# Side-chain replacements in a nanobody against a bacterial DUF2703 domain-containing protein

The target is a bacterial DUF2703 domain-containing protein: MNVKILVLYNNSCPSFEEAMVRIKEVIQENNFSTELTTKLLTSDEEAEKWKFIGSPTILINDKDIDPVDSNVFRLDNCRVYIKEDGNISPIPSKAIIKNALLNN

The starting nanobody, numbered sequentially along its chain, is: QVQLQESGGGLVQAGGSLRLSCAASERISSINFMGWYRQAPGKEREFVATISRFGDTYYADSVKGRFTISRDNAKNTVYLQMNSLKPEDTAVYYCAAYVFRISGTDSYWGQGTQVTVSS

All structures and outcomes described here are computational predictions for the binding interface, not measurements.

Round 1. Following I102M and T105I, the complex is predicted to be less stable than with the starting design. Both positions lie in the binder's CDR3, where Ile102 only grazes target Pro14 and Thr105 only grazes target Pro90. The variant cannot be placed reliably on the target, so its contacts offer no explanation. The starting design remains the incumbent, the best so far and the basis for the next variant.

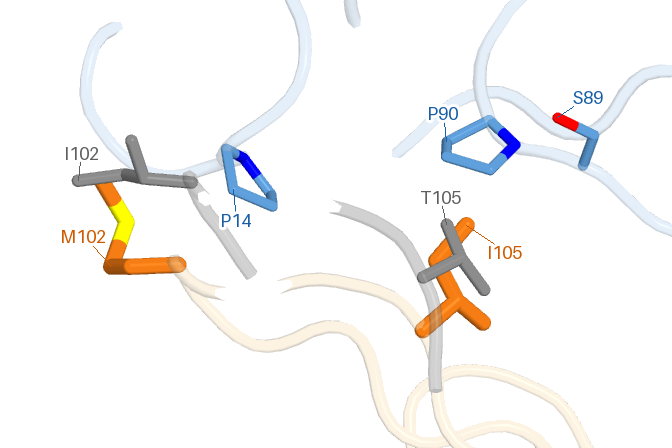
I102M and T105I near target Pro14, Ser89 and Pro90, with old side chains gray, new ones orange and target residues blue. Here and below, any dashes link polar atoms that lie close in one sampled model; the discussion ignores those that don't recur across predictions.

Round 2. D56N and I102S yield a far tighter predicted binder. In CDR2, Asp56 simply rests against target Val72. Asn56 keeps that contact and hydrogen-bonds to target Ser70, Asn77 and the Val72 backbone, plausibly because an amide can donate hydrogen bonds as well as accept them. Binder Ser102, like the isoleucine before it, hardly reaches target Pro14. Elsewhere, binder Phe33 gains contact with target Cys78 and Arg79, and binder Phe47 with target Ile88. The contacts point to Asn56, though neither replacement is tested alone. Both enter the incumbent.

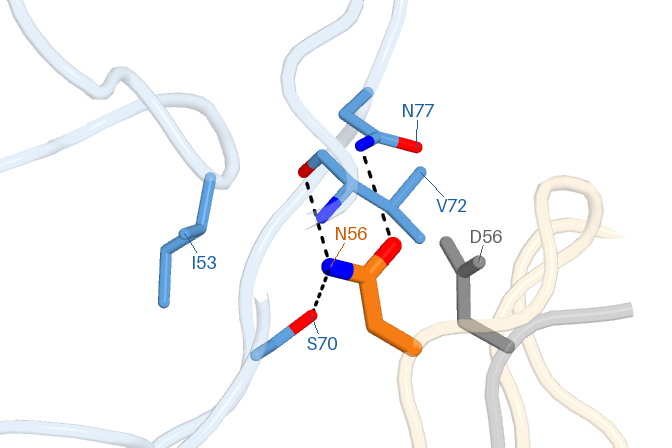
D56N beside target Ile53, Ser70, Val72 and Asn77.

Round 3. Predicted binding after S52K and R53E deteriorates sharply. In the incumbent, CDR2 residues Ser52 and Arg53 lightly touch target Asn77 and Asp76, respectively. The variant has no dependable pose. A glutamate near the target's aspartate could be repelled, and a long lysine may not fit where serine does, but both ideas are conjecture. Neither replacement is kept.

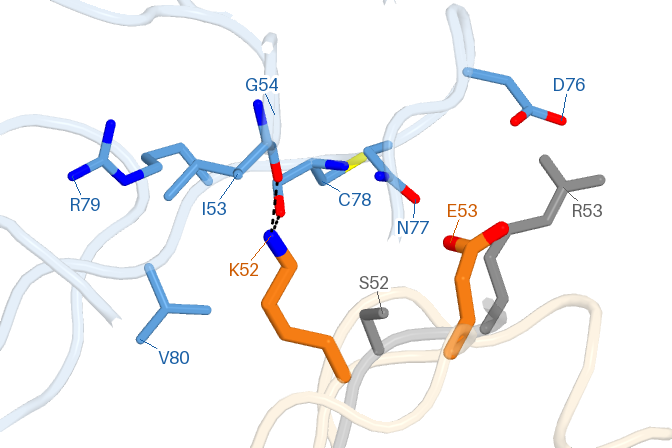
S52K and R53E near target Asp76, Asn77, Cys78 and Val80.

Round 4. With N32V and F33E, the modelled complex is much less stable. In the incumbent's CDR1, Asn32 skims target Cys78, while Phe33 lies against target Cys78, Arg79 and Val80. No trustworthy placement emerges for the variant. Burying a carboxylate beside the target's valine may be costly, although the loss of binder Asn32 could matter too. The incumbent stands.

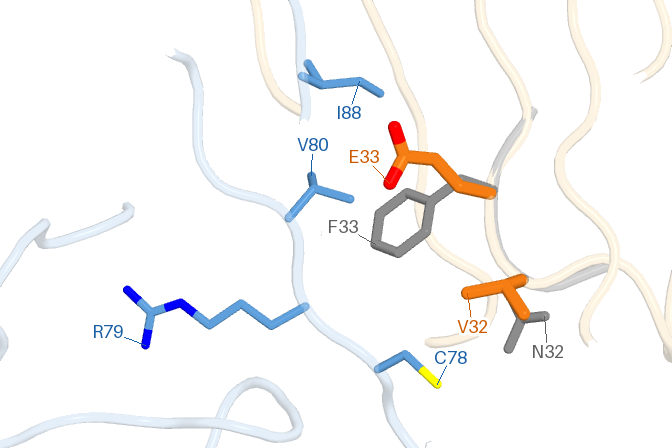
F33E and N32V laid onto the earlier design's pose, with target Cys78, Arg79, Val80 and Ile88.

Round 5. F33A and Y98W, applied to the incumbent, yield a tighter predicted binder. Ala33 gives up the phenyl ring's packing and retains only a faint touch on target Val80. In CDR3, Trp98 meets target Ile88 as tyrosine did, but with a broader ring. Nearby packing shifts: binder Tyr37 gains contact with target Gly86, binder Tyr58 with target Ile82 and binder Phe100 with target Ile88, which binder Phe47 leaves. Shrinking one side chain while enlarging another may let this face settle better. Both replacements are carried forward.

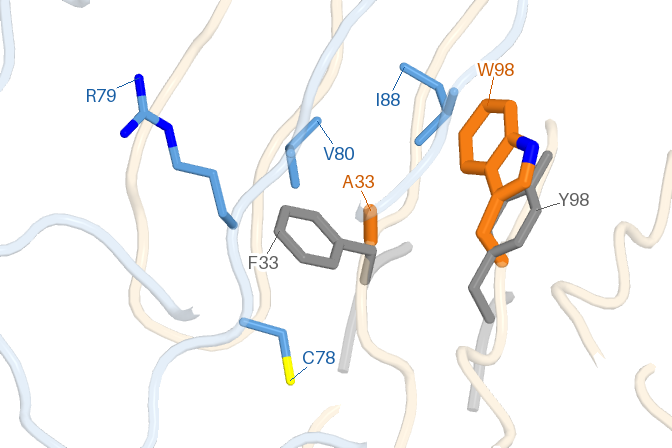
F33A and Y98W with target Cys78, Arg79, Val80 and Ile88.

Round 6. Computed binding after N56W and F100W worsens greatly. Trp56 lies against target Ile53, Val68 and Ser70 but makes none of the asparagine's hydrogen bonds. In CDR3, Trp100 keeps the phenylalanine's contacts with target Pro14, Cys78, Val80, Ile88 and Pro90, and adds Ser89. The lost hydrogen bonds are the most visible cost, though the larger ring at binder position 100 may also fit poorly. The incumbent is unchanged.

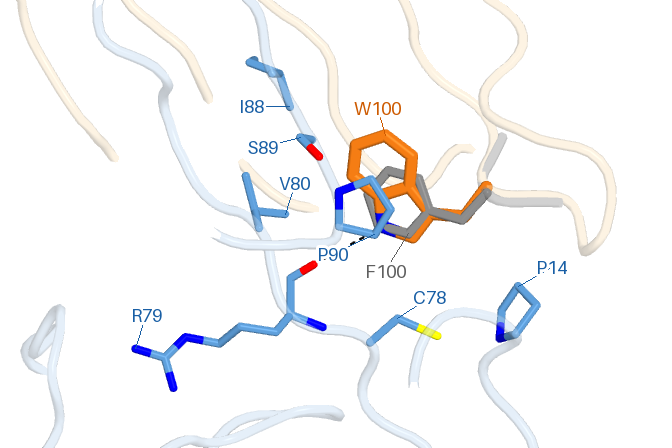
F100W among target Pro14, Cys78, Val80, Ile88, Ser89 and Pro90.

Round 7. Following S52E and N56H, the complex is predicted to be about as stable as the incumbent's. Where Ser52 scarcely reaches target Asn77 and Val80, Glu52 hydrogen-bonds to the former and packs against the latter. His56 preserves the bonds to target Ser70 and the Val72 backbone and adds contact with Ile53, but drops the bond to Asn77. Binder Arg53 also bonds to the backbone of target Asp76. The pair seems to share out the asparagine's polar role without net gain, so the incumbent stays.

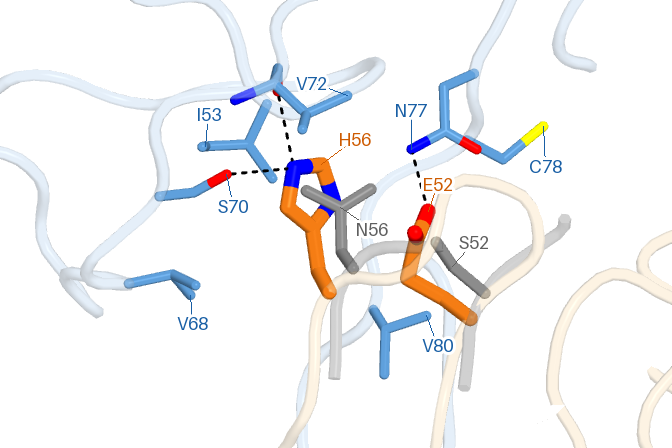
N56H and S52E with target Ile53, Ser70, Val72, Asn77 and Val80.

Round 8. F54Y and W98L yield a much looser binder in the prediction. In CDR2, Tyr54 covers target Arg74, Asp76 and Asn77 just as phenylalanine does. Leu98 still meets target Ile88, now joined by binder Tyr37 and Phe47, while Tyr37 loses its packing against target Gly86. These similar contacts do not explain so large a drop. Leucine may fill the space less well than an aromatic ring, or the added hydroxyl may be unwelcome. Both replacements are set aside.

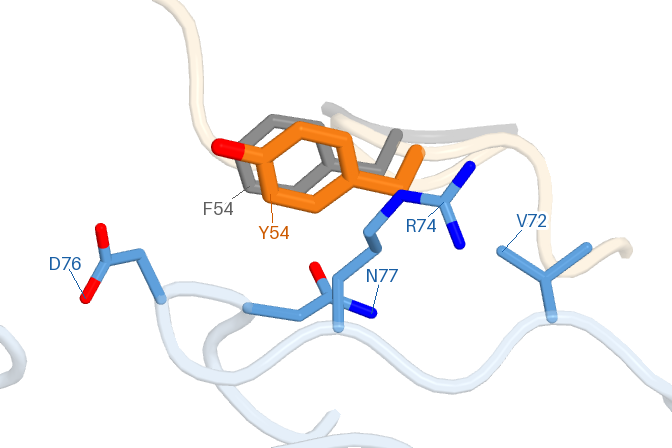
F54Y beside target Val72, Arg74, Asp76 and Asn77.

Round 9. Predicted binding after F54S and W98F remains comparable. Ser54 keeps contact with target Asn77 but gives up Arg74 and Asp76, and Phe98 holds an aromatic ring against target Ile88. Binder Asn56 loses its bonds to target Asn77 and the Val72 backbone while reaching Val68, and binder Phe100 gains target Ser89. In this combination, a large side chain at binder position 54 appears dispensable. The incumbent is retained.

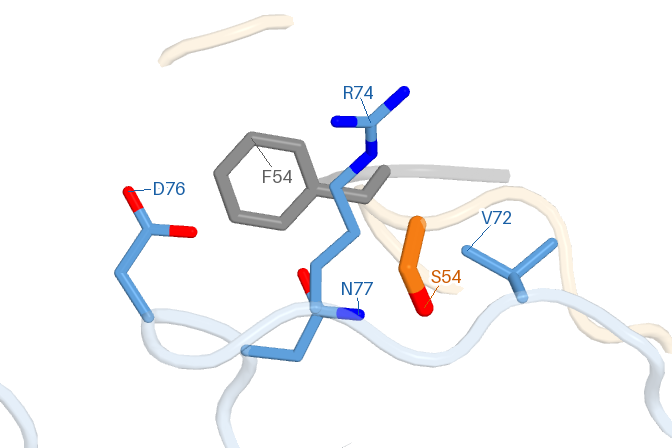
F54S beside target Val72, Arg74, Asp76 and Asn77.

Round 10. Following N56W and Y58W, the computed complex is far less stable. Trp56 again trades hydrogen bonds for packing, here against target Val68 and Ser70. Nearby in CDR2, Trp58 keeps the tyrosine's contacts with target Val80 and Ile82 but loses Val68. New contacts from binder Arg53 and Phe100 do not compensate. Taken with round 6, this suggests that bulk cannot substitute for well-placed polar groups at binder position 56, although N56W is isolated in neither round. The incumbent holds.

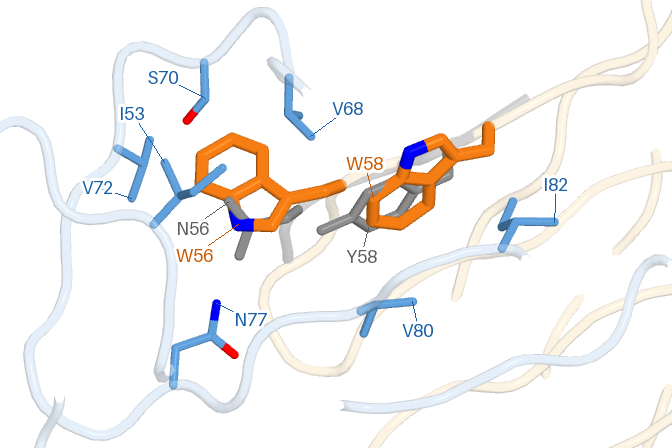
N56W and Y58W with target Val68, Ser70, Val72, Asn77, Val80 and Ile82.

Round 11. F100L and R101G are expected to yield a far looser binder. The incumbent's Phe100 spans a largely nonpolar target patch of Pro14, Cys78, Val80, Ile88 and Pro90, whereas its Arg101 just brushes target Pro14. The variant's position on the target is too uncertain to read contacts from. Losing the ring could weaken packing, and glycine could make CDR3 too flexible. Neither replacement is adopted.

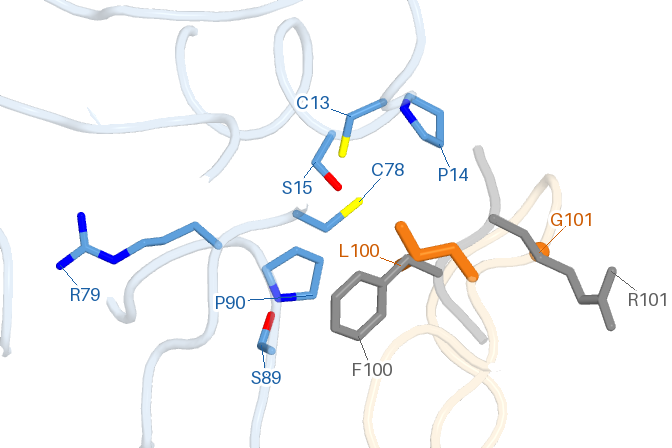
F100L and R101G near target Pro14, Ser15, Cys78 and Pro90.

Round 12. Modelled binding after T57V and F100L deteriorates steeply. In CDR2, Val57 is as marginal a neighbor of target Val68 as threonine was. Leu100 still meets target Pro14, Cys78 and Pro90 but no longer reaches Val80 or Ile88. Incomplete coverage of this patch is the likelier cause, given that round 11 shares the leucine. The incumbent stays.

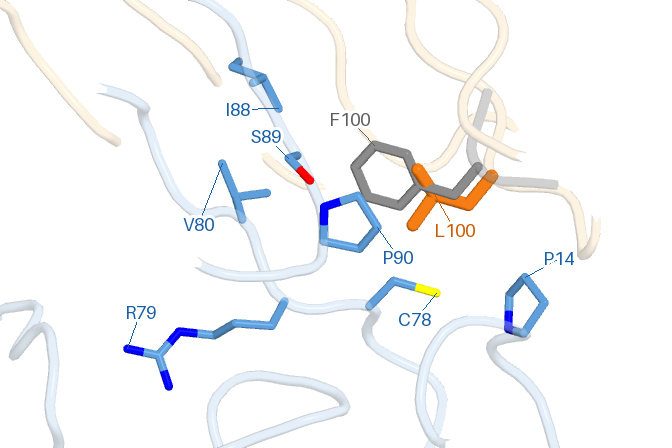
F100L among target Pro14, Cys78, Val80, Ile88 and Pro90.

Round 13. With Y58F and F100M, the complex is predicted to be much less stable. Phe58 retains the tyrosine's packing against target Val68, Val80 and Ile82. Met100 keeps only target Cys78 and Pro90, which suggests that a flexible hydrophobic chain is a poor stand-in for a flat ring here. A cost from the missing tyrosine hydroxyl cannot be excluded. Neither replacement is kept.

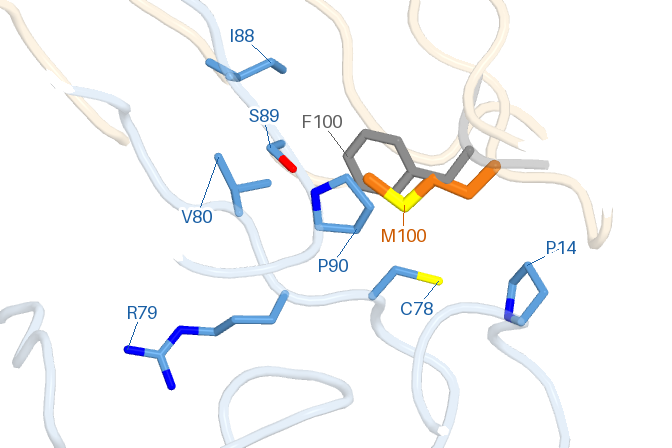
F100M among target Pro14, Cys78, Val80, Ile88 and Pro90.

Round 14. R53Y and F100E yield a far weaker predicted binder. Tyr53 makes no consistent contact, whereas arginine lightly touched target Asp76. Glu100 stays against target Pro14, Cys78 and Pro90 and hydrogen-bonds to Ser15, but loses Val80 and Ile88. The new bond probably cannot repay the lost packing and the cost of placing a charge on a nonpolar surface. The incumbent stands.

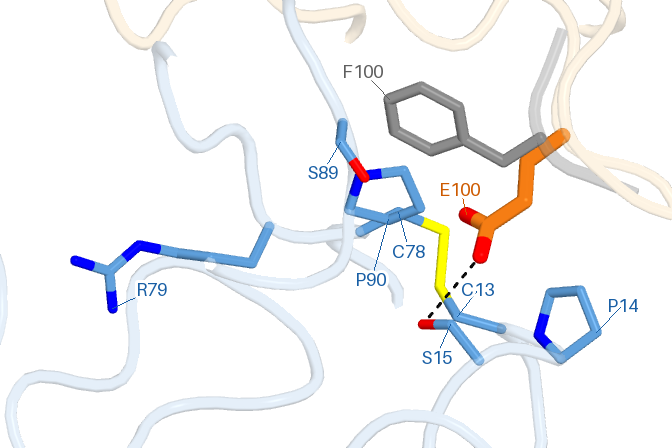
F100E near target Pro14, Ser15, Cys78 and Pro90.

Round 15. Computed binding after N32L and W98L falls sharply. Leu32 makes fuller contact with target Cys78 than asparagine does, and Leu98 remains against target Ile88. The binder's framework residues Tyr37 and Phe47 rearrange their contacts around target Gly86 and Ile88, while binder Tyr58 loses target Ile82 and binder Phe100 loses target Val80. Leu98 accompanies a large drop, as in round 8, so a ring there may help seat its neighbors, though Leu32 could share the blame. The variant is set aside.

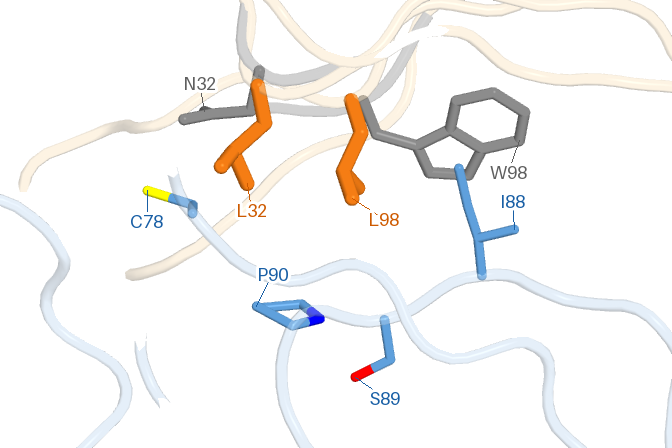
W98L and N32L with target Cys78, Ile88, Ser89 and Pro90.

Round 16. Following T50V and F54M, the modelled complex is about equally stable. In CDR2, Val50 rests on target Ile88 like the similarly shaped threonine, suggesting that the hydroxyl matters little. Met54 keeps target Arg74 and Asn77 but leaves Asp76, whose backbone gains a hydrogen bond from binder Arg53. With no clear advantage, the variant does not displace the incumbent.

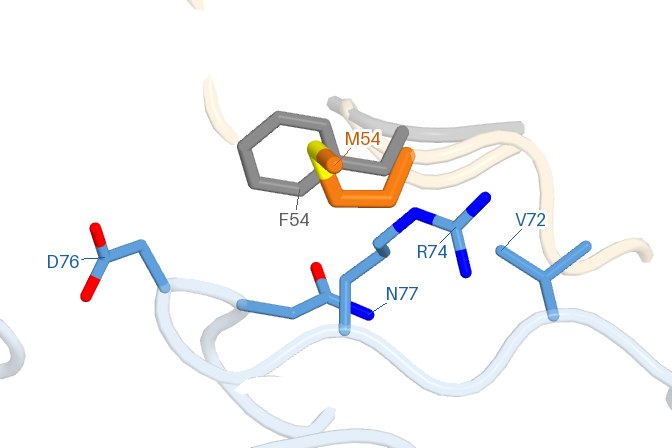
F54M beside target Val72, Arg74, Asp76 and Asn77.

Round 17. N32V and F54S yield a much looser predicted binder. Val32 presses against target Cys78 and Val80, while binder Phe100 loses Cys78. Ser54 retains only target Asn77, and binder Asn56 loses its bonds to target Asn77 and the Val72 backbone. Those same CDR2 losses are tolerated alongside W98F in round 9, so suspicion falls on Val32, which may disturb the seating of Phe100. Neither replacement is kept.

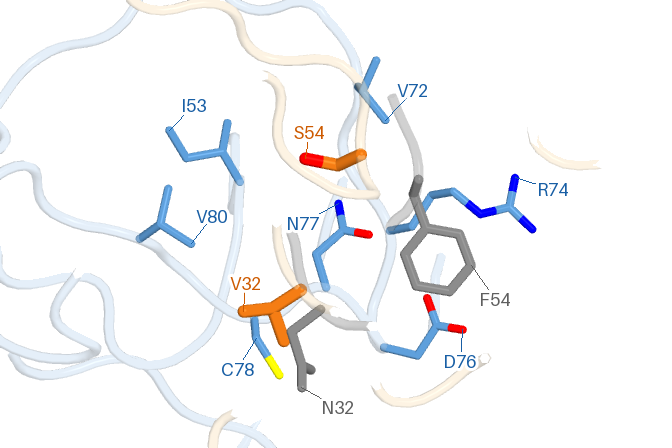
F54S and N32V with target Arg74, Asp76, Asn77, Cys78 and Val80.

The best design overall is the incumbent from round 5, carrying F33A, D56N, Y98W and I102S. It is predicted to bind far better than the starting nanobody, and its interface is modelled with confidence.

Its sequence is: QVQLQESGGGLVQAGGSLRLSCAASERISSINAMGWYRQAPGKEREFVATISRFGNTYYADSVKGRFTISRDNAKNTVYLQMNSLKPEDTAVYYCAAWVFRSSGTDSYWGQGTQVTVSS

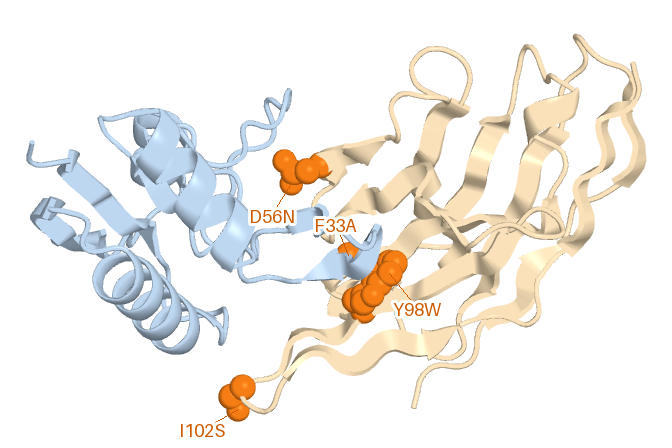
The whole final complex, with the target pale blue, the binder pale orange and side chains that differ from the start as orange spheres.

What this target wants from a binder has to be inferred from paired replacements. The predictions most consistently favor phenylalanine at binder position 100, spanning target Pro14, Cys78, Val80, Ile88 and Pro90. They also favor an aromatic ring at binder position 98 against target Ile88, with tryptophan and a small Ala33 in the best design. At binder position 56 they favor a compact hydrogen-bond donor facing target Ser70, Val72 and Asn77: asparagine, or histidine paired with binder Glu52.

Binder Tyr58 adds packing across target Val68, Val80 and Ile82, and the unchanged framework residues Tyr37 and Phe47 meet target Gly86 and Ile82. Binder positions 50 and 54 look more permissive, with valine tolerated at the former and methionine or serine at the latter in some combinations.

The predictions disfavor binders carrying tryptophan at 56, leucine at 98, or leucine, methionine, glutamate or tryptophan at 100. They also count against hydrophobic replacements of Asn32 and, less certainly, against glutamate at 33 or the loss of Arg53. Across these rounds, the favored designs keep aromatic coverage of the target's nonpolar patch together with hydrogen bonding to its neighboring loop.